Scientist: The binder, a nanobody, covers a mostly helical surface of a DsbA family protein from Streptomyces, along with some adjoining loop residues.

The target is: MDEPTAAGPAGTALDVWCELQCPDCHRAQSDLRALRERYGDVLEIRLRHFPLAKHKYAYSAAQAYEEAYAQGRADAYAEAVLARTDELGERGEALLLDVAGELGLDAEEFETALIDGRHLLAVDADQAEGKAIGVAGTPTYVIGGERLDGGKSQEGLRERIEEIADRLLGR

The starting nanobody is: QVQLVETGGGLVQPGGSLRLSCTASGFTYEIQLMTWYRQAPGKQRELVAVILNDGNRKNYTDSVRGRFTISRDNTKNMVYLQMNSLKPEDTAVYYCNVDSGDSWGQGTQVTVSS

The two are predicted to dock like this:
């Protein structure tokens, strides 16, 4: 299963406010991979939905991510879709279904999940929470109560995240 | 100026029905998500129903599933909530929202009382 198995001590999580049609969220993936390698299971990295109004398929992609999460392939699904943001803009749900098929997900259940709205409440809840805590764009990182804006520049952000994570983990 | 105007509330007996409407105006882009929330006295505002711009992808919180129906008219930027089989627990001020935004209308009061 791609689902994170556990967070470290209470409050040791990195929330990444993101949407799958965002090119900046794609560029963030290498840093997220590095953080996963460095911290393993002691730092839970969580994707939080923040669909941008300018991206036609952001809500559809958020629903698709939730279904991939339910089927145990959340991280692989997010990486695959983010690598193809231009194609997502052109093909929409057809790309989302193709990626599900490429990952071996249950295609019938996946297609049903994209049209029956089962994940919309979770997507709305994430977006509303993000706005309430001041998220204004993607990606935005939240760890240890600090909000770090990655939408314009990634410079120094991984280092800052590592500083906060090390402090929270007692390192 | 973004404006949300809710109408259609009122006093009804348990088992009754009401239809709420919300007009969204002042937007310069296509609204994707429309949502109904409600807030009872002394409680936090809670999500009731959501609907995407295709009018088909929609969902409901468990306490209203099967009793409430959300729909929308994209040509008028309106969202509706048909509320059937109303219960005293449904008593609240109902608010619409668009794209999980920070803008709120005055809401419309629904009171279910025997």
């Amino acid at each position: 299963m791609d689902e994170p198995t556990a967070a470290g001590p209470a409050g040791t999580a990195l929330d990444v406010w993101c949407e799958l049609q965002c090119p900046d969220c794609h560029r963030a993936q290498s840093d997220l991979r590095a953080l996963r390698e460095r911290y393993g299971d002691v730092l839970e990295i969580r994707l939080r939905h923040f669909p941008l109004a300018k991206h036609k398929y952001a809500y559809s992609a958020a629903q698709a991510y939730e279904e991939a999460y339910a089927q145990g392939r959340a991280d692989a699904y997010a990486e695959a879709v983010l690598a193809r943001t231009d194609e997502l803009g052109e093909r929409g749900e057809a790309l989302l279904l193709d990626v599900a098929g490429e990952l071996g997900l249950d295609a019938e259940e996946f297609e049903t999940a994209l049209i029956d709205g089962r994940h919309l409440l979770a997507v709305d809840a994430d977006q509303a929470e993000g706005k309430a805590i001041g998220v204004a764009g993607t990606p935005t990182y939240v760890i240890g109560g600090e909000r770090l804006d990655g939408g314009k520049s990634q410079e120094g952000l991984r280092e800052r995240i590592e500083e906060i994570a090390d402090r929270l983990l007692g390192r | 100026q973004v404006q949300l105007v809710e109408t259609g509330g009122g006093l009804v007996q348990p088992g009754g029905s009401l239809r709420l409407s919300c007009t969204a105006s002042g937007f310069t882009y296509e609204i994707q998500l429309m949502t109904w929330y409600r807030q009872a006295p002394g409680k936090q505002r809670e999500l009731v129903a959501v609907i995407l711009n295709d009018g088909n992808r929609k969902n409901y919180t468990d306490s209203v599933r099967g009793r409430f129906t959300i729909s929308r008219d994209n040509t008028k930027n309106m969202v509706y909530l048909q509320m059937n089989s109303l219960k005293p627990e449904d008593t609240a001020v109902y608010y619409c929202n668009v794209d999980s935004g920070d803008s709120w209308g005055q809401g419309t009061q629904v009171t279910v009382s025997s």

Colleague: Numbering runs sequentially along each chain, not by an antibody scheme. All the structures and binding changes here are computed predictions, not observations.

Scientist: What does the first trial, G101D in CDR3, do?

Colleague: It ranks about the same, so the starting design remains the incumbent. Glycine and aspartate both only graze the target's Lys131, and the new charge forms no salt bridge.

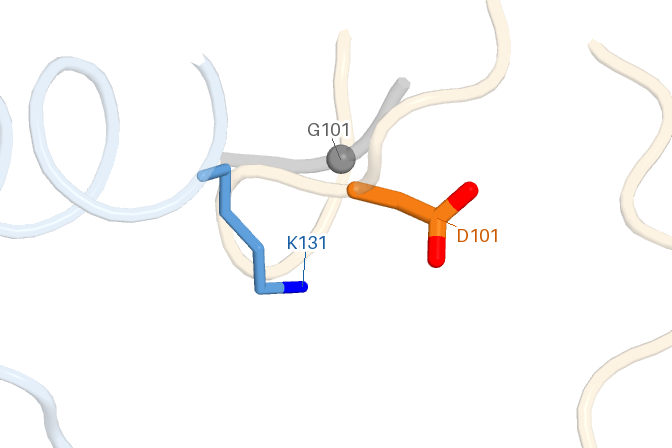
G101D beside target Lys131, with the old side chain gray, the new one orange and target residues blue. Here and below, any dashes link polar atoms that lie close in one sampled model; the text counts only contacts that most of the models share.

Scientist: And Q32F in CDR1 with N59H in CDR2?

Colleague: The pair is far less likely to bind, by the model. The binder's Gln32 hydrogen-bonds to the target backbone at Ala53 and His55, and its Asn59 does so at Gly117 and Arg118. Rings may fit these polar sites poorly, but the variant has no reliable pose, and neither substitution can be singled out.

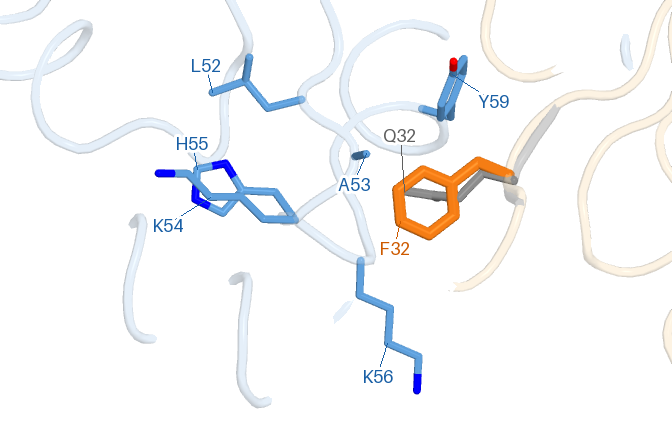
Q32F, overlaid on the earlier pose, near target Ala53, His55 and Tyr59.

Scientist: What about Q32E alone?

Colleague: It ranks worse. Glutamate still rests against the target's Tyr59 but loses the hydrogen bonds to the target backbone. It has glutamine's shape without the amide NH2, which suggests that this site needs a donor.

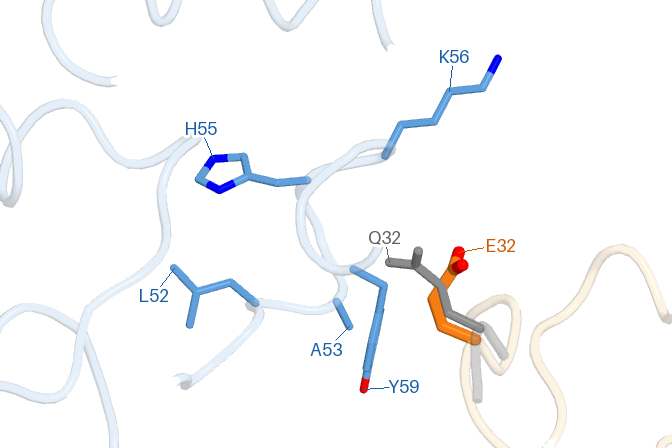
Q32E with target Ala53, His55 and Tyr59.

Scientist: Next door in CDR1, how does L33I fare?

Colleague: Predicted affinity is far lower. The binder's Leu33 lies against the target's Tyr59 and Asp124, while the isoleucine variant cannot be placed with confidence. Isoleucine is similarly hydrophobic but branches nearer the backbone, so shape probably matters.

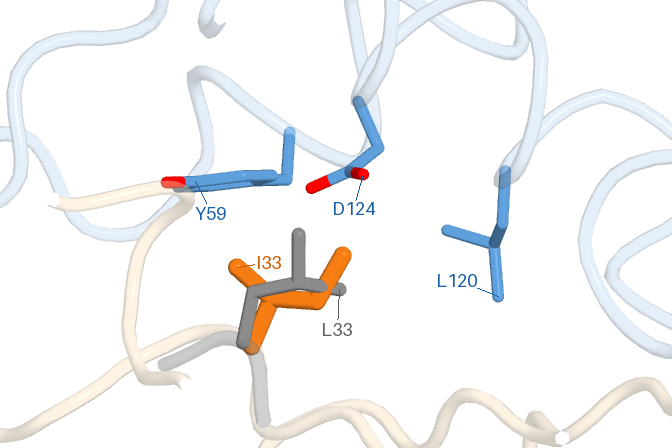
L33I among target Tyr59, Leu120 and Asp124.

Scientist: And L33G?

Colleague: That also ranks far worse, with no dependable pose. Glycine removes the side chain that meets the target's Tyr59 and Asp124. Together with isoleucine, it suggests a space that must be filled, and in leucine's particular way.

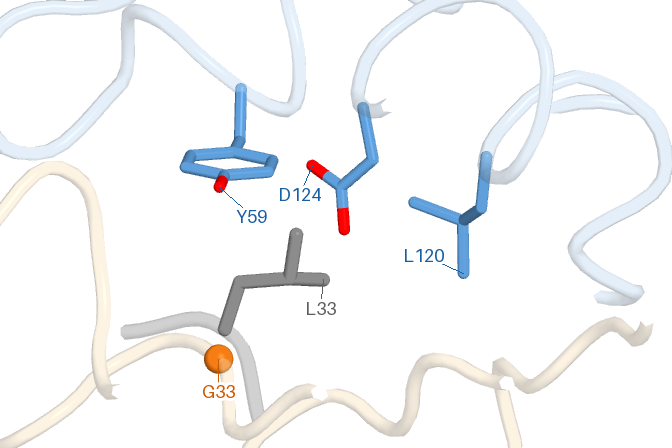
L33G among target Tyr59, Leu120 and Asp124.

Scientist: What happens with D54L in CDR2?

Colleague: It is predicted to improve binding and becomes the incumbent. The aspartate has no lasting contact, whereas leucine settles against the target's Tyr57 and Glu93. Adding nonpolar contact and removing a negative charge near that glutamate may both help. The binder's Arg57 also trades its hydrogen bond to target Ser60 for one to the backbone of target Leu114.

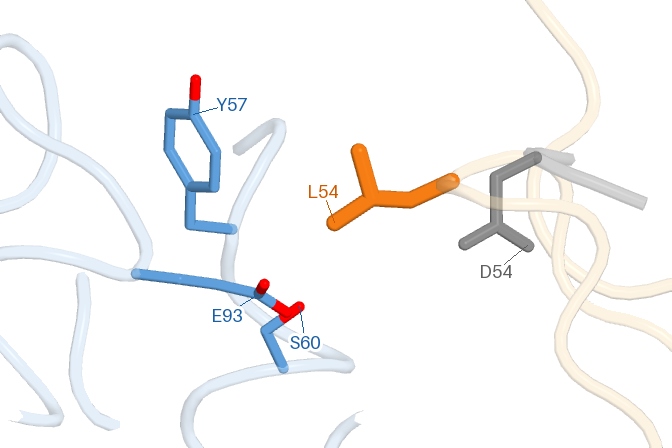
D54L with target Tyr57, Ser60 and Glu93.

Scientist: From there, what about L33D with L54I?

Colleague: They rank far worse. Both leucines give up their established fit, and no trustworthy pose emerges. Aspartate at binder position 33 would put like charges together at the target's Asp124, which could be reason enough, so L54I cannot be judged separately.

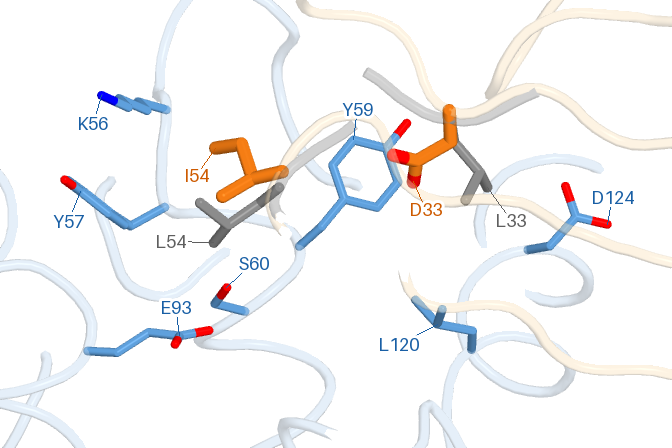
L33D and L54I, overlaid on the earlier pose, near target Tyr57, Tyr59, Glu93 and Asp124.

Scientist: How about D99Y in CDR3?

Colleague: The model makes it far less likely to bind. The binder's Asp99 hydrogen-bonds to the target's Tyr59 and, through its own backbone, to target Lys131. Tyrosine may be too bulky here, though the pose is too uncertain to tell.

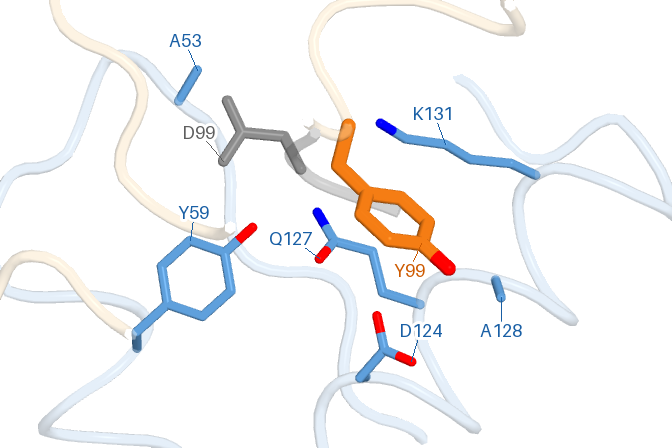
D99Y, overlaid on the earlier pose, near target Tyr59, Gln127 and Lys131.

Scientist: And V50H in CDR2?

Colleague: It is predicted to destabilize the complex greatly. The binder's Val50 nestles against the target's Leu120, Leu121 and Asp124. A larger, polar ring plausibly disrupts that largely hydrophobic fit, but the variant's placement is unresolved.

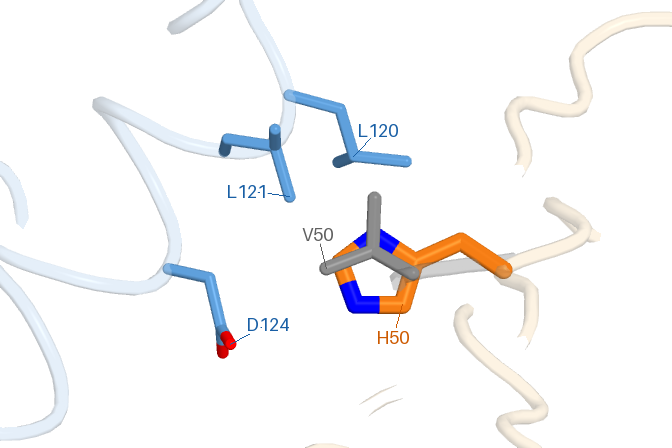
V50H facing target Leu120, Leu121 and Asp124.

Scientist: Staying in CDR2, what do L52F and R57Y do together?

Colleague: Predicted affinity is much lower. The binder's Leu52 contacts target Tyr59 and Leu120, while its Arg57 forms a salt bridge with target Glu93 and lies along Leu114 and Ile115. Tyrosine cannot make that bridge, and phenylalanine may crowd the leucine's site. With no credible pose, either or both could be responsible.

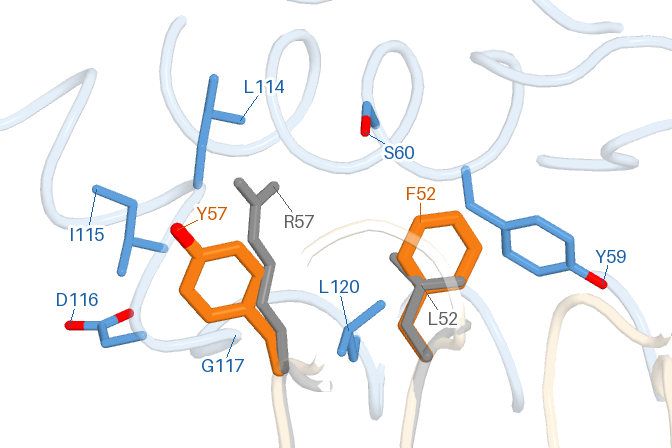
L52F and R57Y, overlaid on the earlier pose, near target Tyr59, Leu114, Ile115 and Leu120.

Scientist: What comes of D99N?

Colleague: It ranks better and joins Leu54 in the incumbent. The hydrogen bond to the target's Tyr59 goes, but the residue's backbone now bonds to target Gln127 as well as Lys131. Asparagine keeps aspartate's size, unlike tyrosine, and shedding the charge may help near the target's acidic Asp124.

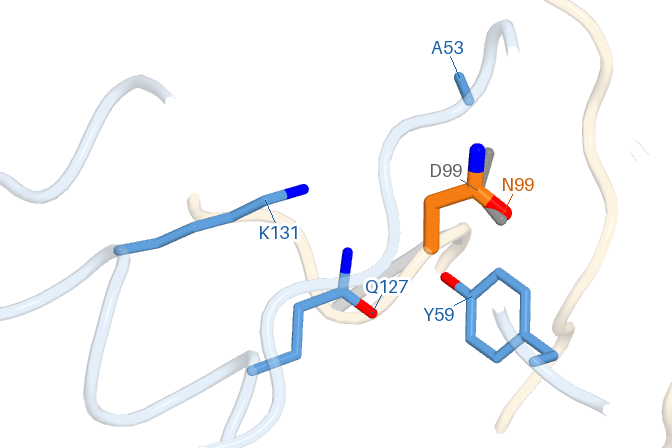
D99N with target Tyr59, Gln127 and Lys131.

Scientist: And Q32L with S100R, in CDR1 and CDR3?

Colleague: The combination is predicted to impair binding severely. Leucine touches the target's Ala53, Lys56 and Tyr59 but cannot hydrogen-bond to the backbone there. Arginine replaces serine's hydrogen bonds to target Asp124 and Gln127 with a salt bridge to Asp124, and the binder's Leu33 and Asn59 lose some contacts. Losing the donor at binder position 32 echoes Q32E, but neither substitution is isolated.

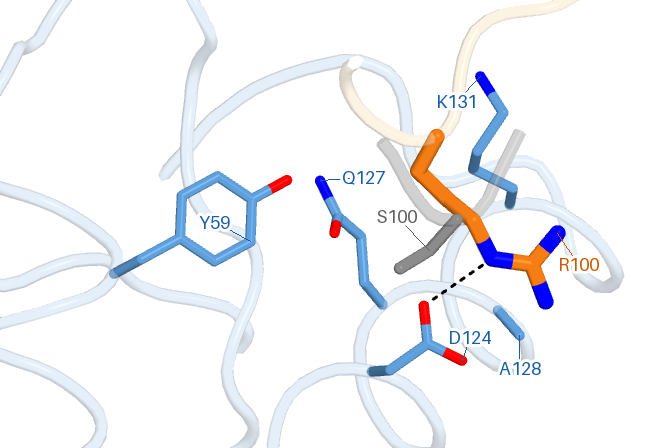
S100R with target Asp124, Gln127 and Ala128.

Scientist: What about S100V by itself?

Colleague: The ranking hardly moves, and the incumbent stays. Valine gives up serine's hydrogen bonds to the target's Asp124 and Gln127 and only brushes target Ala53. Those bonds seem dispensable, or small gains elsewhere compensate, such as the binder's Asn99 meeting target Tyr59.

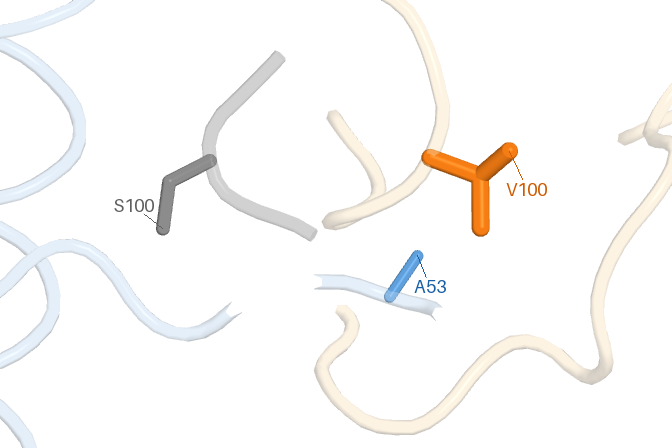
S100V near target Ala53, with the old binder overlaid on the new pose.

Scientist: How does L52Y do, in CDR2?

Colleague: It ranks far worse. Tyrosine keeps leucine's contacts with the target's Tyr59 and Leu120 and even adds a hydrogen bond to target Ser60. However, the binder's Leu47 and Val50 lose touch with target Asp124, and its Leu54 with target Glu93. The larger ring probably pushes its neighbors out of position.

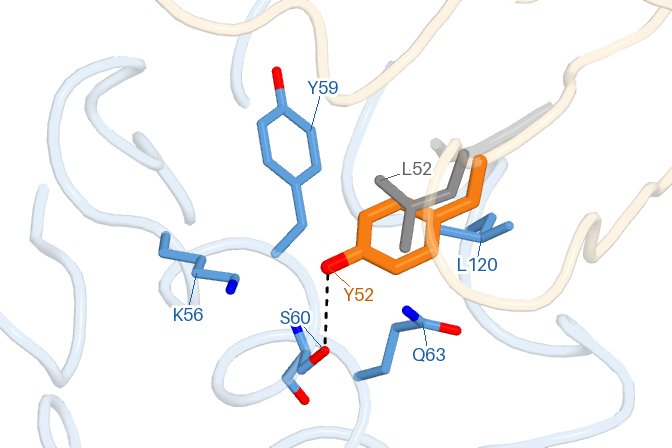
L52Y with target Tyr59, Ser60 and Leu120.

Scientist: And S100N with G101D, both in CDR3?

Colleague: This design is more likely to bind, by the model, and both substitutions enter the incumbent. The binder's Asn100 keeps serine's hydrogen bonds to target Asp124 and Gln127, adds one to the Asp124 backbone, and takes over from Asn99 the backbone bond to target Lys131. Binder Gln32 loses its bond to target His55, and Asp101 still just skims Lys131. Since G101D changes little on the starting design, asparagine is the likelier contributor, though it is not tested alone.

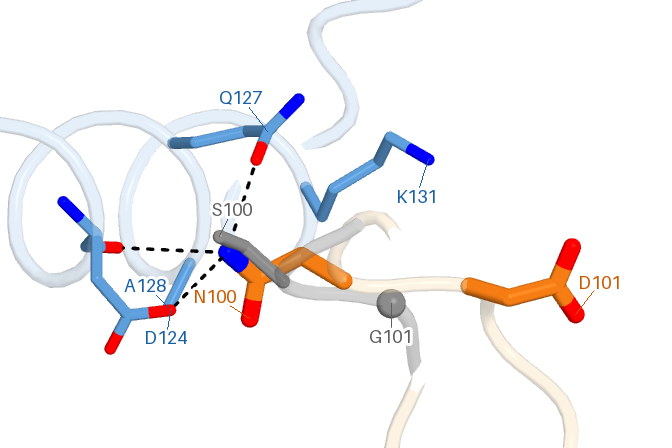
S100N and G101D with target Asp124, Gln127, Ala128 and Lys131.

Scientist: What about V50K with R57I, in CDR2?

Colleague: Predicted affinity is far lower. Lysine gains a salt bridge to the target's Asp124 but loses valine's contact with target Leu121, while the binder's Leu33 and Tyr37 disengage from Asp124. Isoleucine stays against target Leu114 and Ile115 but forfeits arginine's bridge to Glu93. The new bridge apparently cannot repay these losses, though the cost cannot be divided between the substitutions.

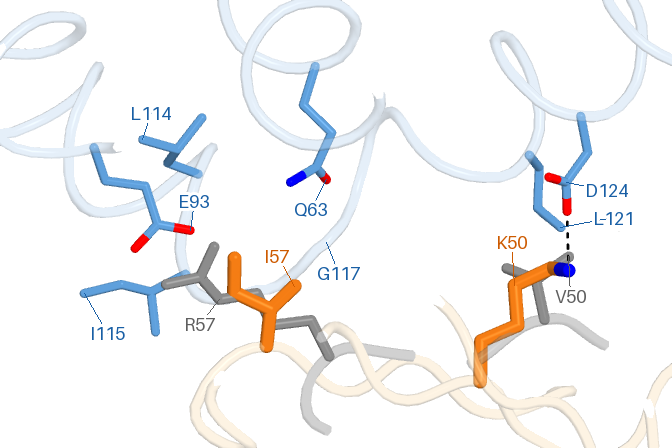
V50K and R57I with target Glu93, Leu114, Ile115, Leu121 and Asp124.

Scientist: Which design is best overall?

Colleague: The one carrying D54L, D99N, S100N and G101D. It ranks far better than the start, and its predicted interface is confident.

Its sequence is: QVQLVETGGGLVQPGGSLRLSCTASGFTYEIQLMTWYRQAPGKQRELVAVILNLGNRKNYTDSVRGRFTISRDNTKNMVYLQMNSLKPEDTAVYYCNVNNDDSWGQGTQVTVSS

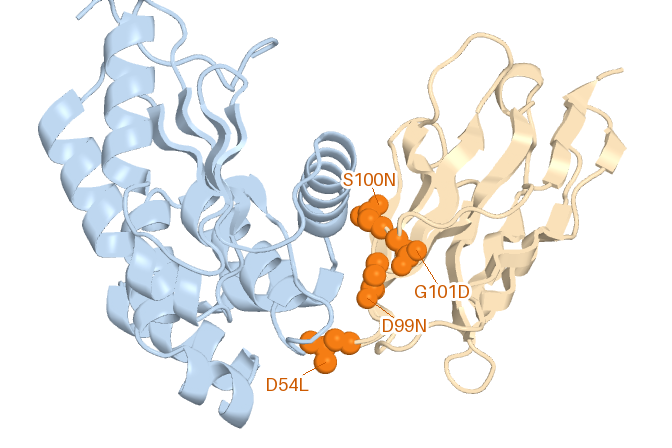
The final complex, with the target pale blue, the binder pale orange and side chains that differ from the start as orange spheres.

Scientist: So what does this target want from a binder?

Colleague: The predictions favor a closely fitted aliphatic center, with the binder's Leu33, Val50, Leu52 and framework Leu47 covering the target's Tyr59, Leu120 and Leu121. Target Asp124 is well served by neutral hydrogen-bond partners, here the binder's Thr35, Tyr37 and Asn100.

Around that center, they favor keeping the binder's Gln32 and Asn59 as amides that reach the target backbone, and its Arg57 for target Glu93, although Asn59 and Arg57 are changed only in paired trials. Leucine suits binder position 54, and asparagine suits 99 and probably 100, while 101 seems tolerant.

They disfavor reshaping or removing the side chain at binder position 33, rings at 50, 52 or 99, and losing the donor at 32. They also caution against gaining a salt bridge or hydrogen bond at the expense of the surrounding fit.